Fitting a minibinder to a putative pre-16S rRNA nuclease

How does a small helical protein hold on to a surface where oily side chains lie among charged ones? Covering nonpolar groups frees water, but covering a charge is costly unless the binder supplies a partner for it. This is the problem posed by our target, a putative pre-16S rRNA nuclease from Campylobacterales, or possibly one domain of it.

The target sequence is MKTLALDIGLKRIGLALCINKTIAMPLDAVIRKNRNQAANEIRKYIKEYDINTLVVGIPIGGSGEDEMCKRIKHFVSLLEFDKEIFFVDESFSSKKAQEFKIANLKKKDGKLDSLAAYLILKDFYGLI

The 90-residue binder starts as DDDDIDAFFDGLQAFLDQQNGDGDPDSPAYQSFATARATYSFARDFWNQRDALRQLAKDDPKLFRRLVRLFLSDMEYLLENLYDALEALQ

Predicted structure:
């Protein structure tokens, strides 16, 4: 059983893998040059890792929430993923998320985006 | 051991808090340190899952080797950010 978590932003998509609900791992992020390129790269991850579940972070609260949720769901539809997809609130907090303190970090190489996806995935499966 | 590493990061955090008394959490030193600390927290999680990783090495050695390569790349990233933070604190 393999889960791919997505933290979909405007310019970057953070990625994380979970195996058998036990091993979680951040992956290399996808830099969005255009929607087709980004979707193709994620479909490659889905095939490469034999992914059978998606966990996708969505923002809740604040102005523009509905528009961003619509953009995220539209992008996910481009993945043509026909197995289970979970949309989860990415604004949660936990001890691990607070320890990482990544919400205010500004590095743009995608590593922090993938750590965010990693934290979403750990919370989704109740991993410490 | 983990307690020594935690004390190291706590000490650096306290020092950065004093420097950021100027109120700039966006400073390069703060950003590099916080990035290194986040990556170290992942490294601890990876080690704490070593029994599951040991089983994966038996069940799917190709995937295990891929995860180890990703882990080593993340450790390189940790070191780069830690060196950047220490250099900026000169």
């Amino acid at each position: 059983m393999k889960t791919l978590a997505l933290d979909i932003g405007l310019k970057r998509i953070g990625l994380a893998l979970c195996i058998n609900k036990t091993i979680a791992m951040p992956l290399d992020a996808v830099i969005r040059k255009n929607r087709n390129q980004a979707a193709n790269e994620i479909r490659k991850y889905i095939k490469e890792y034999d992914i059978n579940t998606l966990v996708v972070g969505i923002p809740i609260g604040g102005s523009g929430e509905d528009e961003m949720c619509k953009r995220i769901k539209h992008f996910v539809s481009l993945l043509e993923f026909d197995k289970e997809i979970f949309f989860v609130d990415e604004s949660f907090s936990s001890k691990k998320a607070q320890e990482f303190k990544i919400a205010n970090l500004k590095k743009k190489d995608g590593k922090l985006d993938s750590l965010a996806a990693y934290l979403i995935l750990k919370d989704f499966y109740g991993l410490i | 051991d983990d307690d020594d590493i935690d004390a190291f990061f706590d000490g650096l955090q306290a020092f950065l808090d004093q420097q950021n008394g100027d109120g700039d959490p966006d400073s390069p030193a703060y950003q590099s340190f916080a990035t290194a600390r986040a990556t170290y927290s992942f490294a601890r999680d990876f080690w704490n899952q070593r029994d599951a990783l040991r089983q994966l090495a038996k069940d799917d050695p190709k995937l295990f080797r891929r995860l180890v390569r990703l882990f080593l790349s993340d450790m390189e990233y940790l070191l780069e950010n830690l060196y950047d933070a220490l250099e900026a604190l000169q």

The binder's second and third helices face target strand residues I23, M25 and P26 and helix residues F100, L115 and Y118, with lysines nearby. Every structure and outcome here is a computer prediction, not an experimental measurement. Each candidate carries replacements in the binder and is compared with the parent sequence, the best design so far.

What happens if we change A to M at position 38 and D to L at position 45? In the second helix, A38 rests against target F100, while D45 hydrogen-bonds to target Y118 and pairs with K122. Predicted binding is about the same, and the parent stays. M38 reaches target I102, L105, K111, L112 and L115, and L45 lies against P26, F100 and Y118. Added nonpolar contact may offset the lost polar bonds.

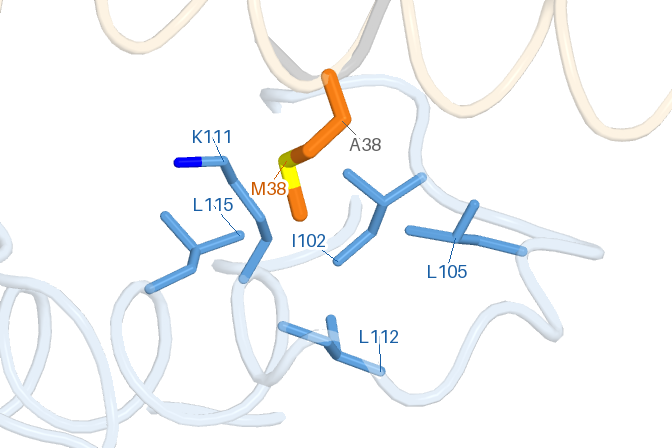
A to M at position 38 near target I102, L105 and L115, with the old binder overlaid on the new pose, the old side chain gray, the new orange and target residues blue. Each close-up shows one of several predicted models, with close polar atoms joined by dashes; the text follows the consensus of the predictions, so the two can differ.

What about Q to M at position 49, where the second-helix glutamine only grazes target T22? This is a predicted gain, and the candidate becomes the parent sequence. M49 settles against target I23, A24 and Y118. A flexible, nonpolar side chain probably fills this space more snugly than the amide does.

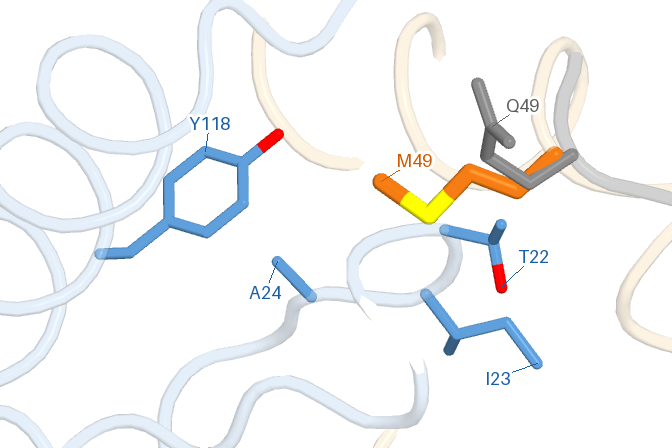
Q to M at position 49, with target T22, I23, A24 and Y118.

Suppose we change D to T at position 45 and F to Q at position 71? D45 engages target Y118 and K122, and F71, in the third helix, brushes target M25. The predicted loss is large, and no reliable binding arrangement emerges. Losing the charge pair or an aromatic ring that may support the fold could each contribute.

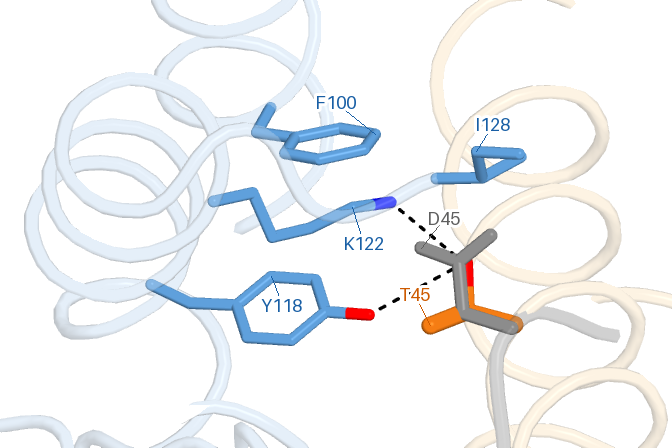
D to T at position 45, with target F100, Y118, K122 and I128.

How does D to G at position 84 fare, given that this third-helix aspartate only skims target K107? Predicted binding hardly moves, so the parent stands. G84 has no lasting target contact, and binder F42 leaves target L115. The aspartate apparently contributes little in this arrangement.

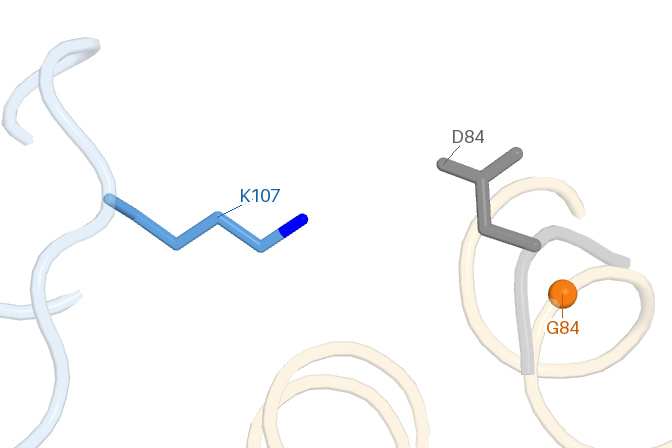
D to G at position 84, with target K107.

What follows from D to G at position 45 with A to S at position 52? D45 bonds with target Y118 and K122, while A52, farther along the helix, touches target I23. The pair is predicted to impair binding and is dropped. S52 still meets I23, but G45 scarcely reaches Y118 or I128, and binder M49 loses Y118. Glycine may cost both contacts and helix stability, though it is not tested alone.

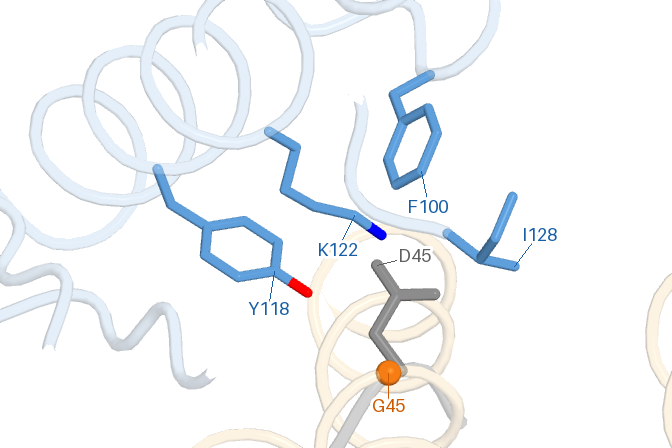
D to G at position 45, with target F100, Y118, K122 and I128.

What do we expect from L to W at position 53 and R to W at position 66? L53 lies against target I23, and third-helix R66 against target E48 and Y49. Expected affinity stays level, and the parent remains. W53 spans I23 and M25, while W66 keeps only Y49. The binder moves, gaining contact with target I102 and A103 but losing its salt bridge to K106, so the exchanges may cancel.

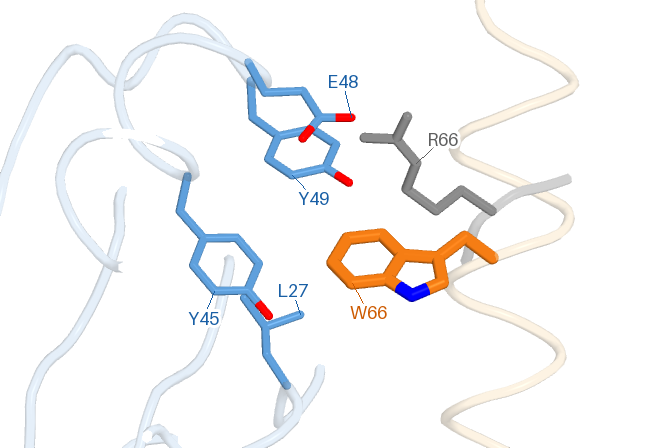
R to W at position 66, with target L27, Y45, E48 and Y49.

Now what of D to N at position 26 and M to Q at position 49? D26, in a loop, pairs with target K106, and M49 covers target I23, A24 and Y118. The candidate is a poorer predicted binder and is set aside. N26 touches K106 without a salt bridge. Q49 touches I23 and hydrogen-bonds to the A24 backbone, but misses Y118. The result fits the earlier preference for methionine, although the lost charge may matter too.

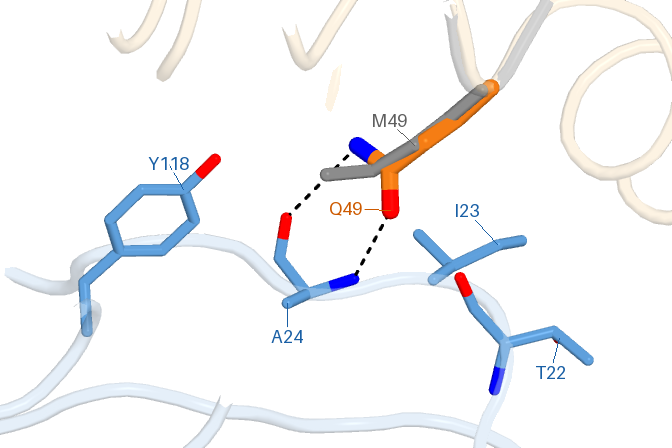
M to Q at position 49, with target T22, I23, A24 and Y118.

How about M to Y at position 49, again replacing the side chain against target I23, A24 and Y118? The prediction is essentially unchanged, and methionine stays. The tyrosine keeps I23 and A24, reaches target I128 and hydrogen-bonds to Y118. This position seems to favor a sizeable nonpolar surface, which either residue provides.

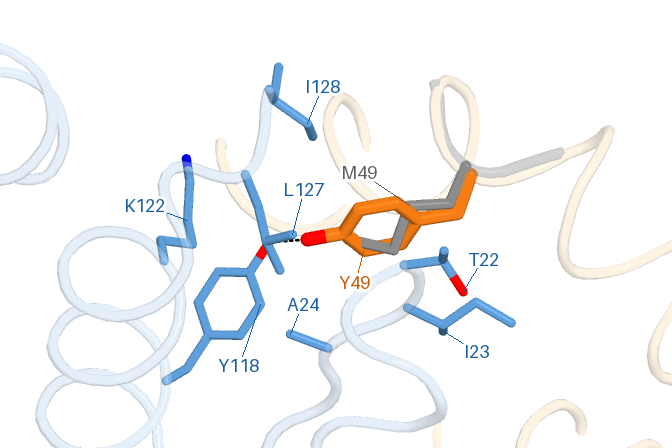
M to Y at position 49, with target I23, A24, Y118 and I128.

What does F to Y at position 71 do, where the ring lightly touches target M25? It is expected to reduce affinity and is not kept. Y71 still only brushes M25, while binder F42 loses target L115 and binder M49 loses Y118. The local contact does not explain this, but the hydroxyl might disturb how the binder's helices fit together.

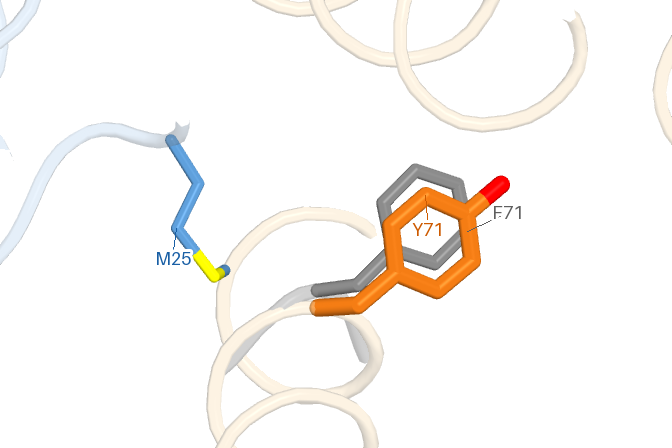
F to Y at position 71, with target M25.

And if we change T to W at both positions 35 and 39? In the second helix, T35 grazes target L105, K107 and L112, and T39 grazes L115. We get a predicted loss and keep the parent. W35 covers target L105, K111, L112 and L115, and W39 meets P26 and L115. Yet binder F42 loses L115, M49 loses Y118 and S73 loses a hydrogen bond to K111. The rings probably crowd out existing contacts.

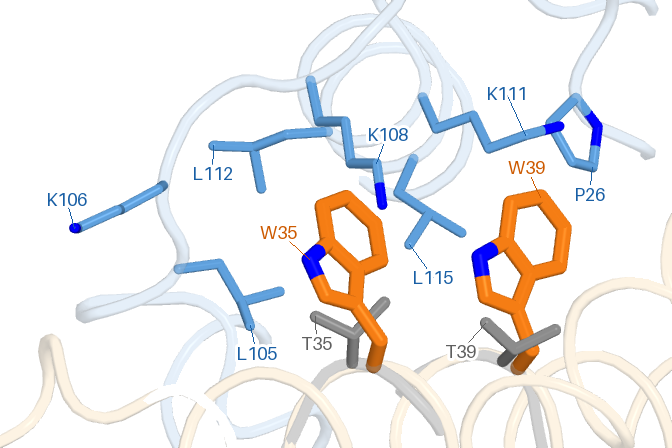
T to W at positions 35 and 39, with target P26, L105, K111, L112 and L115.

What comes of L to M at position 53 and L to A at position 67? These leucines touch target I23 and M25, respectively. There is no clear change in predicted binding, and neither replacement is retained. Both new residues keep the same partners, suggesting some freedom in side-chain size along this strand.

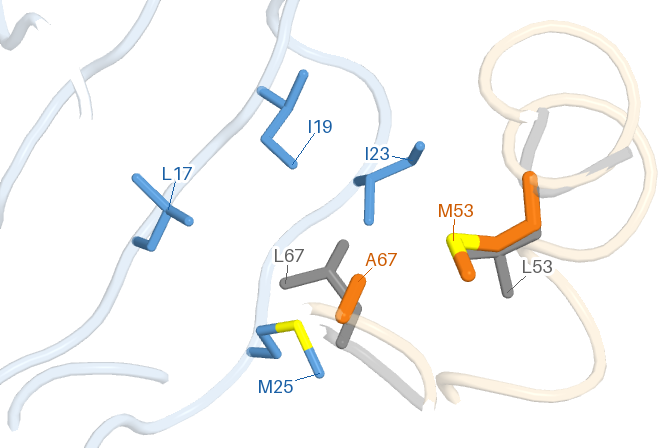
L to M at position 53 and L to A at position 67, with target I19, I23 and M25.

Consider S to T at position 41, beside target F100, with L to V at position 53, beside target I23: what changes? The candidate ties with the parent in predicted binding and does not replace it. Both contacts persist, and binder L67 picks up target I19. Position 53 appears to accept nonpolar residues of many shapes.

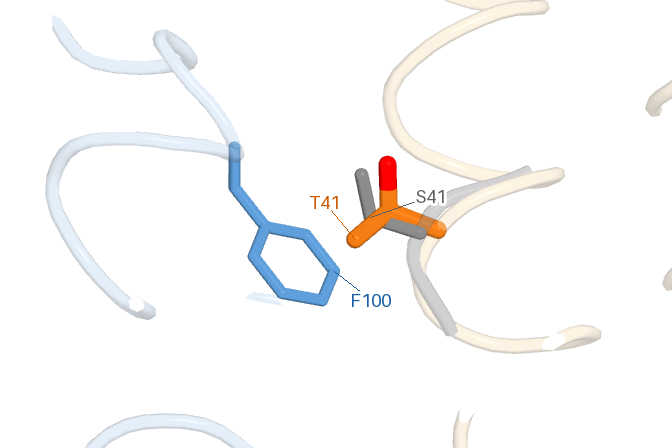
S to T at position 41, with target F100.

Where do R to T at position 37 and A to Y at position 52 lead? R37, in the second helix, has no regular target partner, and A52 sits against target I23. They bring a large predicted loss and are discarded. T37 stays unengaged. Y52 touches target T22 and I23 and hydrogen-bonds to N20, but binder D45 and M49 lose their close fit against Y118. The ring may wedge the helix away.

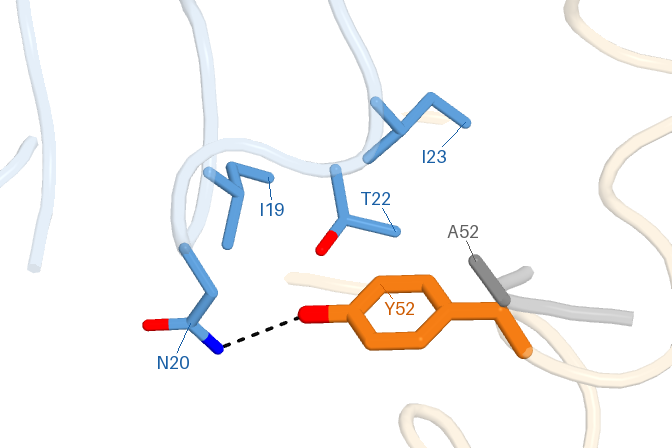
A to Y at position 52, with target I19, N20, T22 and I23.

What if A to Y at position 52 comes instead with L to M at position 67? The old residues rest on target I23 and M25, respectively. This is a far poorer predicted binder, for which no dependable placement is found. Tyrosine at 52 is common to two large predicted losses, which makes its bulk the leading suspect without proving the case.

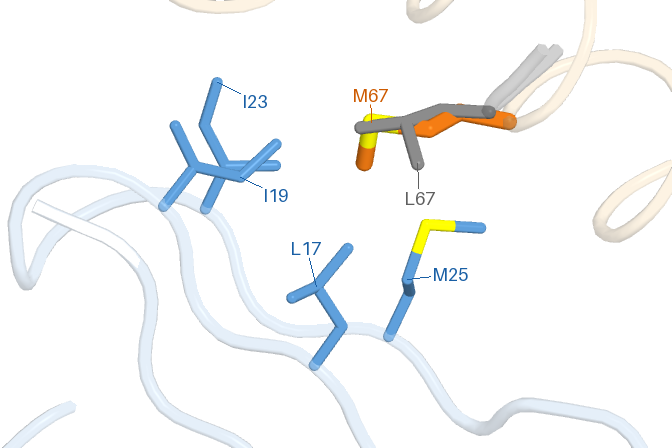
L to M at position 67, with target L17, I19, I23 and M25.

How do D to N at position 45 and L to I at position 56 compare with the parent? D45 bonds with target Y118 and K122, and L56 touches target I23. The pair is expected to reduce affinity sharply and is dropped. The binder slides, and N45 only skims Y118, K122 and I128, although I56 reaches both I19 and I23. Asparagine may offer neither aspartate's charge nor leucine's nonpolar surface, but the other replacement could share responsibility.

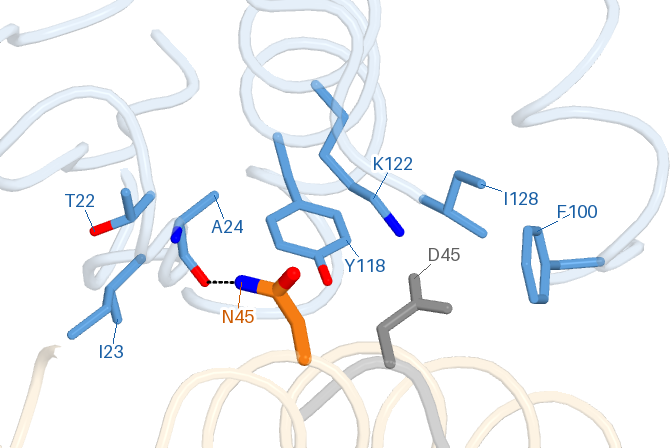
D to N at position 45, with target F100, Y118, K122 and I128.

What should we make of D to N at position 1 and D to Y at position 74? D1 has no settled target contact, while third-helix D74 forms a salt bridge with target K111. The pair is predicted to improve binding and gives us a new parent sequence. N1 remains free. Y74 nestles among target P26, K111, S114 and L115 and hydrogen-bonds to the L27 backbone. The binder repositions, gaining contacts with target K95 and I102 while losing the hydrogen bond from D45 to Y118. Tyrosine's ring and hydroxyl are the likelier cause, though the replacements are not separated.

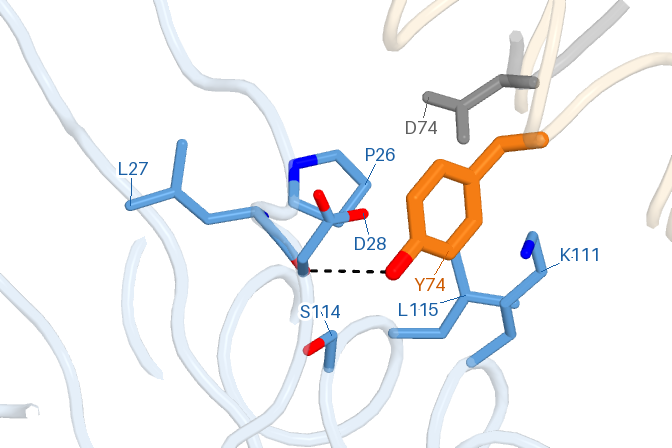
D to Y at position 74, with target P26, L27, K111, S114 and L115.

What results from S to F at position 32 and A to S at position 52? S32, in the second helix, has no consistent target partner, and A52 touches target I23. Predicted binding holds steady, so the parent is unchanged. F32 finds no partner either, and S52 keeps I23, leaving the interface much as before.

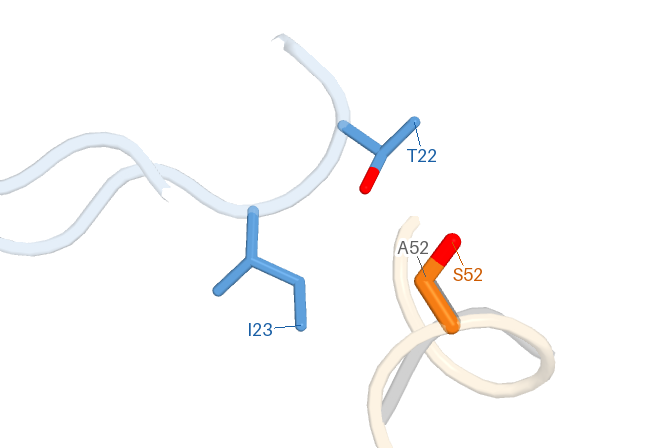
A to S at position 52, with target T22 and I23.

And Y to V at position 40 with A to S at position 52? Y40, also in the second helix, makes no sustained target contact, while A52 meets target I23. This candidate is a better predicted binder and becomes the parent. V40 stays off the target, but S52 now hydrogen-bonds to T22 as well as touching I23. Binder D45 regains its bond to Y118 and T35 bonds to the A103 backbone, while D10 loses target K95. Serine brings no predicted gain in its other pairings, so valine may help indirectly by adjusting how the helix sits.

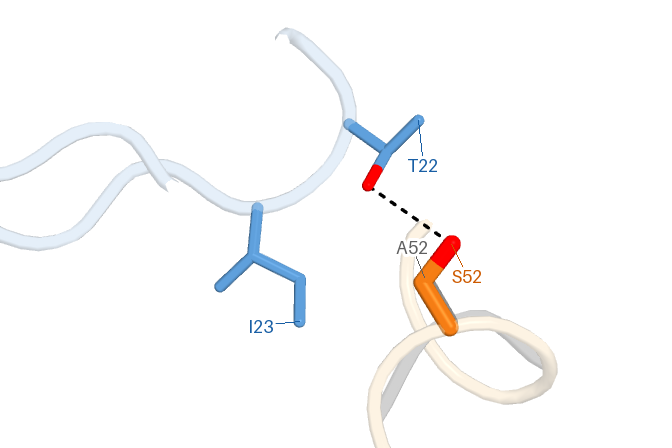
A to S at position 52, with target T22 and I23.

What about A to T at position 34 and R to N at position 66? A34, in the second helix, fits against target I102 and A103, while R66 pairs with target E48 and leans on Y49. The result is a predicted loss, and the parent stays. T34 touches E99 and A103, N66 only hydrogen-bonds to Y49, and binder S52 loses its bond to T22. The earlier tryptophan candidate gives up E48 at no evident cost, so reduced coverage of Y49 or threonine's branching may matter more.

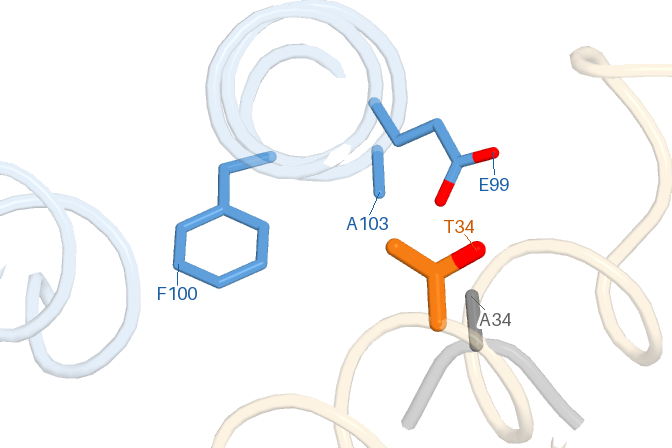
A to T at position 34 near target E99, F100 and A103, with the old binder overlaid on the new pose.

The best design overall carries N1, V40, M49, S52 and Y74. It is a far better predicted binder than the start, with a confidently modelled interface, and its sequence is NDDDIDAFFDGLQAFLDQQNGDGDPDSPAYQSFATARATVSFARDFWNMRDSLRQLAKDDPKLFRRLVRLFLSYMEYLLENLYDALEALQ

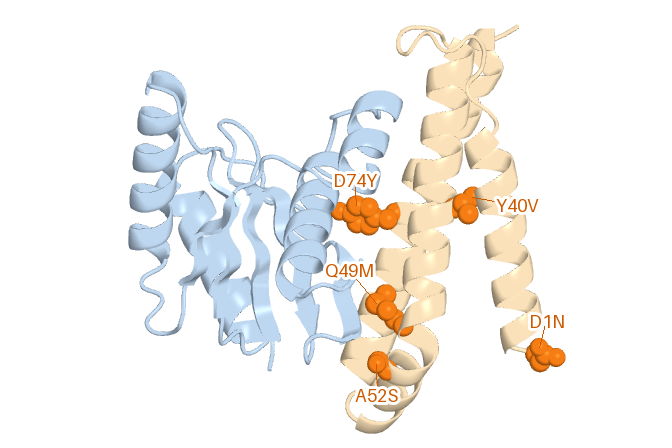
The final complex, with the target pale blue, the binder pale orange and side chains that differ from the start as orange spheres.

So what does this target want from a binder? The predictions favor nonpolar cover for its strands: methionine or tyrosine at binder position 49 against I23 and A24, hydrophobic residues at 53 and 56 against I23, and F46, L67 and F71 over M25. Binder F42 and Y74 cover target P26 and L115, with the tyrosine also bonding to the backbone. Binder A34 and A38 meet the target helix around F100 to A103, while Y77, L78 and N81 hold the loop around L105. Position 52 appears to need a small residue, alanine or serine. Charged partners complete the interface, notably binder D45 with target K96 and K122, and binder R66 with target E48.

The predictions argue against glutamine at 49 and tyrosine at 71. From paired replacements, they also caution against tyrosine at 52, tryptophans at both 35 and 39, threonine at 34 with asparagine at 66, and glycine, threonine or asparagine at 45. They favor added bulk only where it fits without displacing the contacts already there.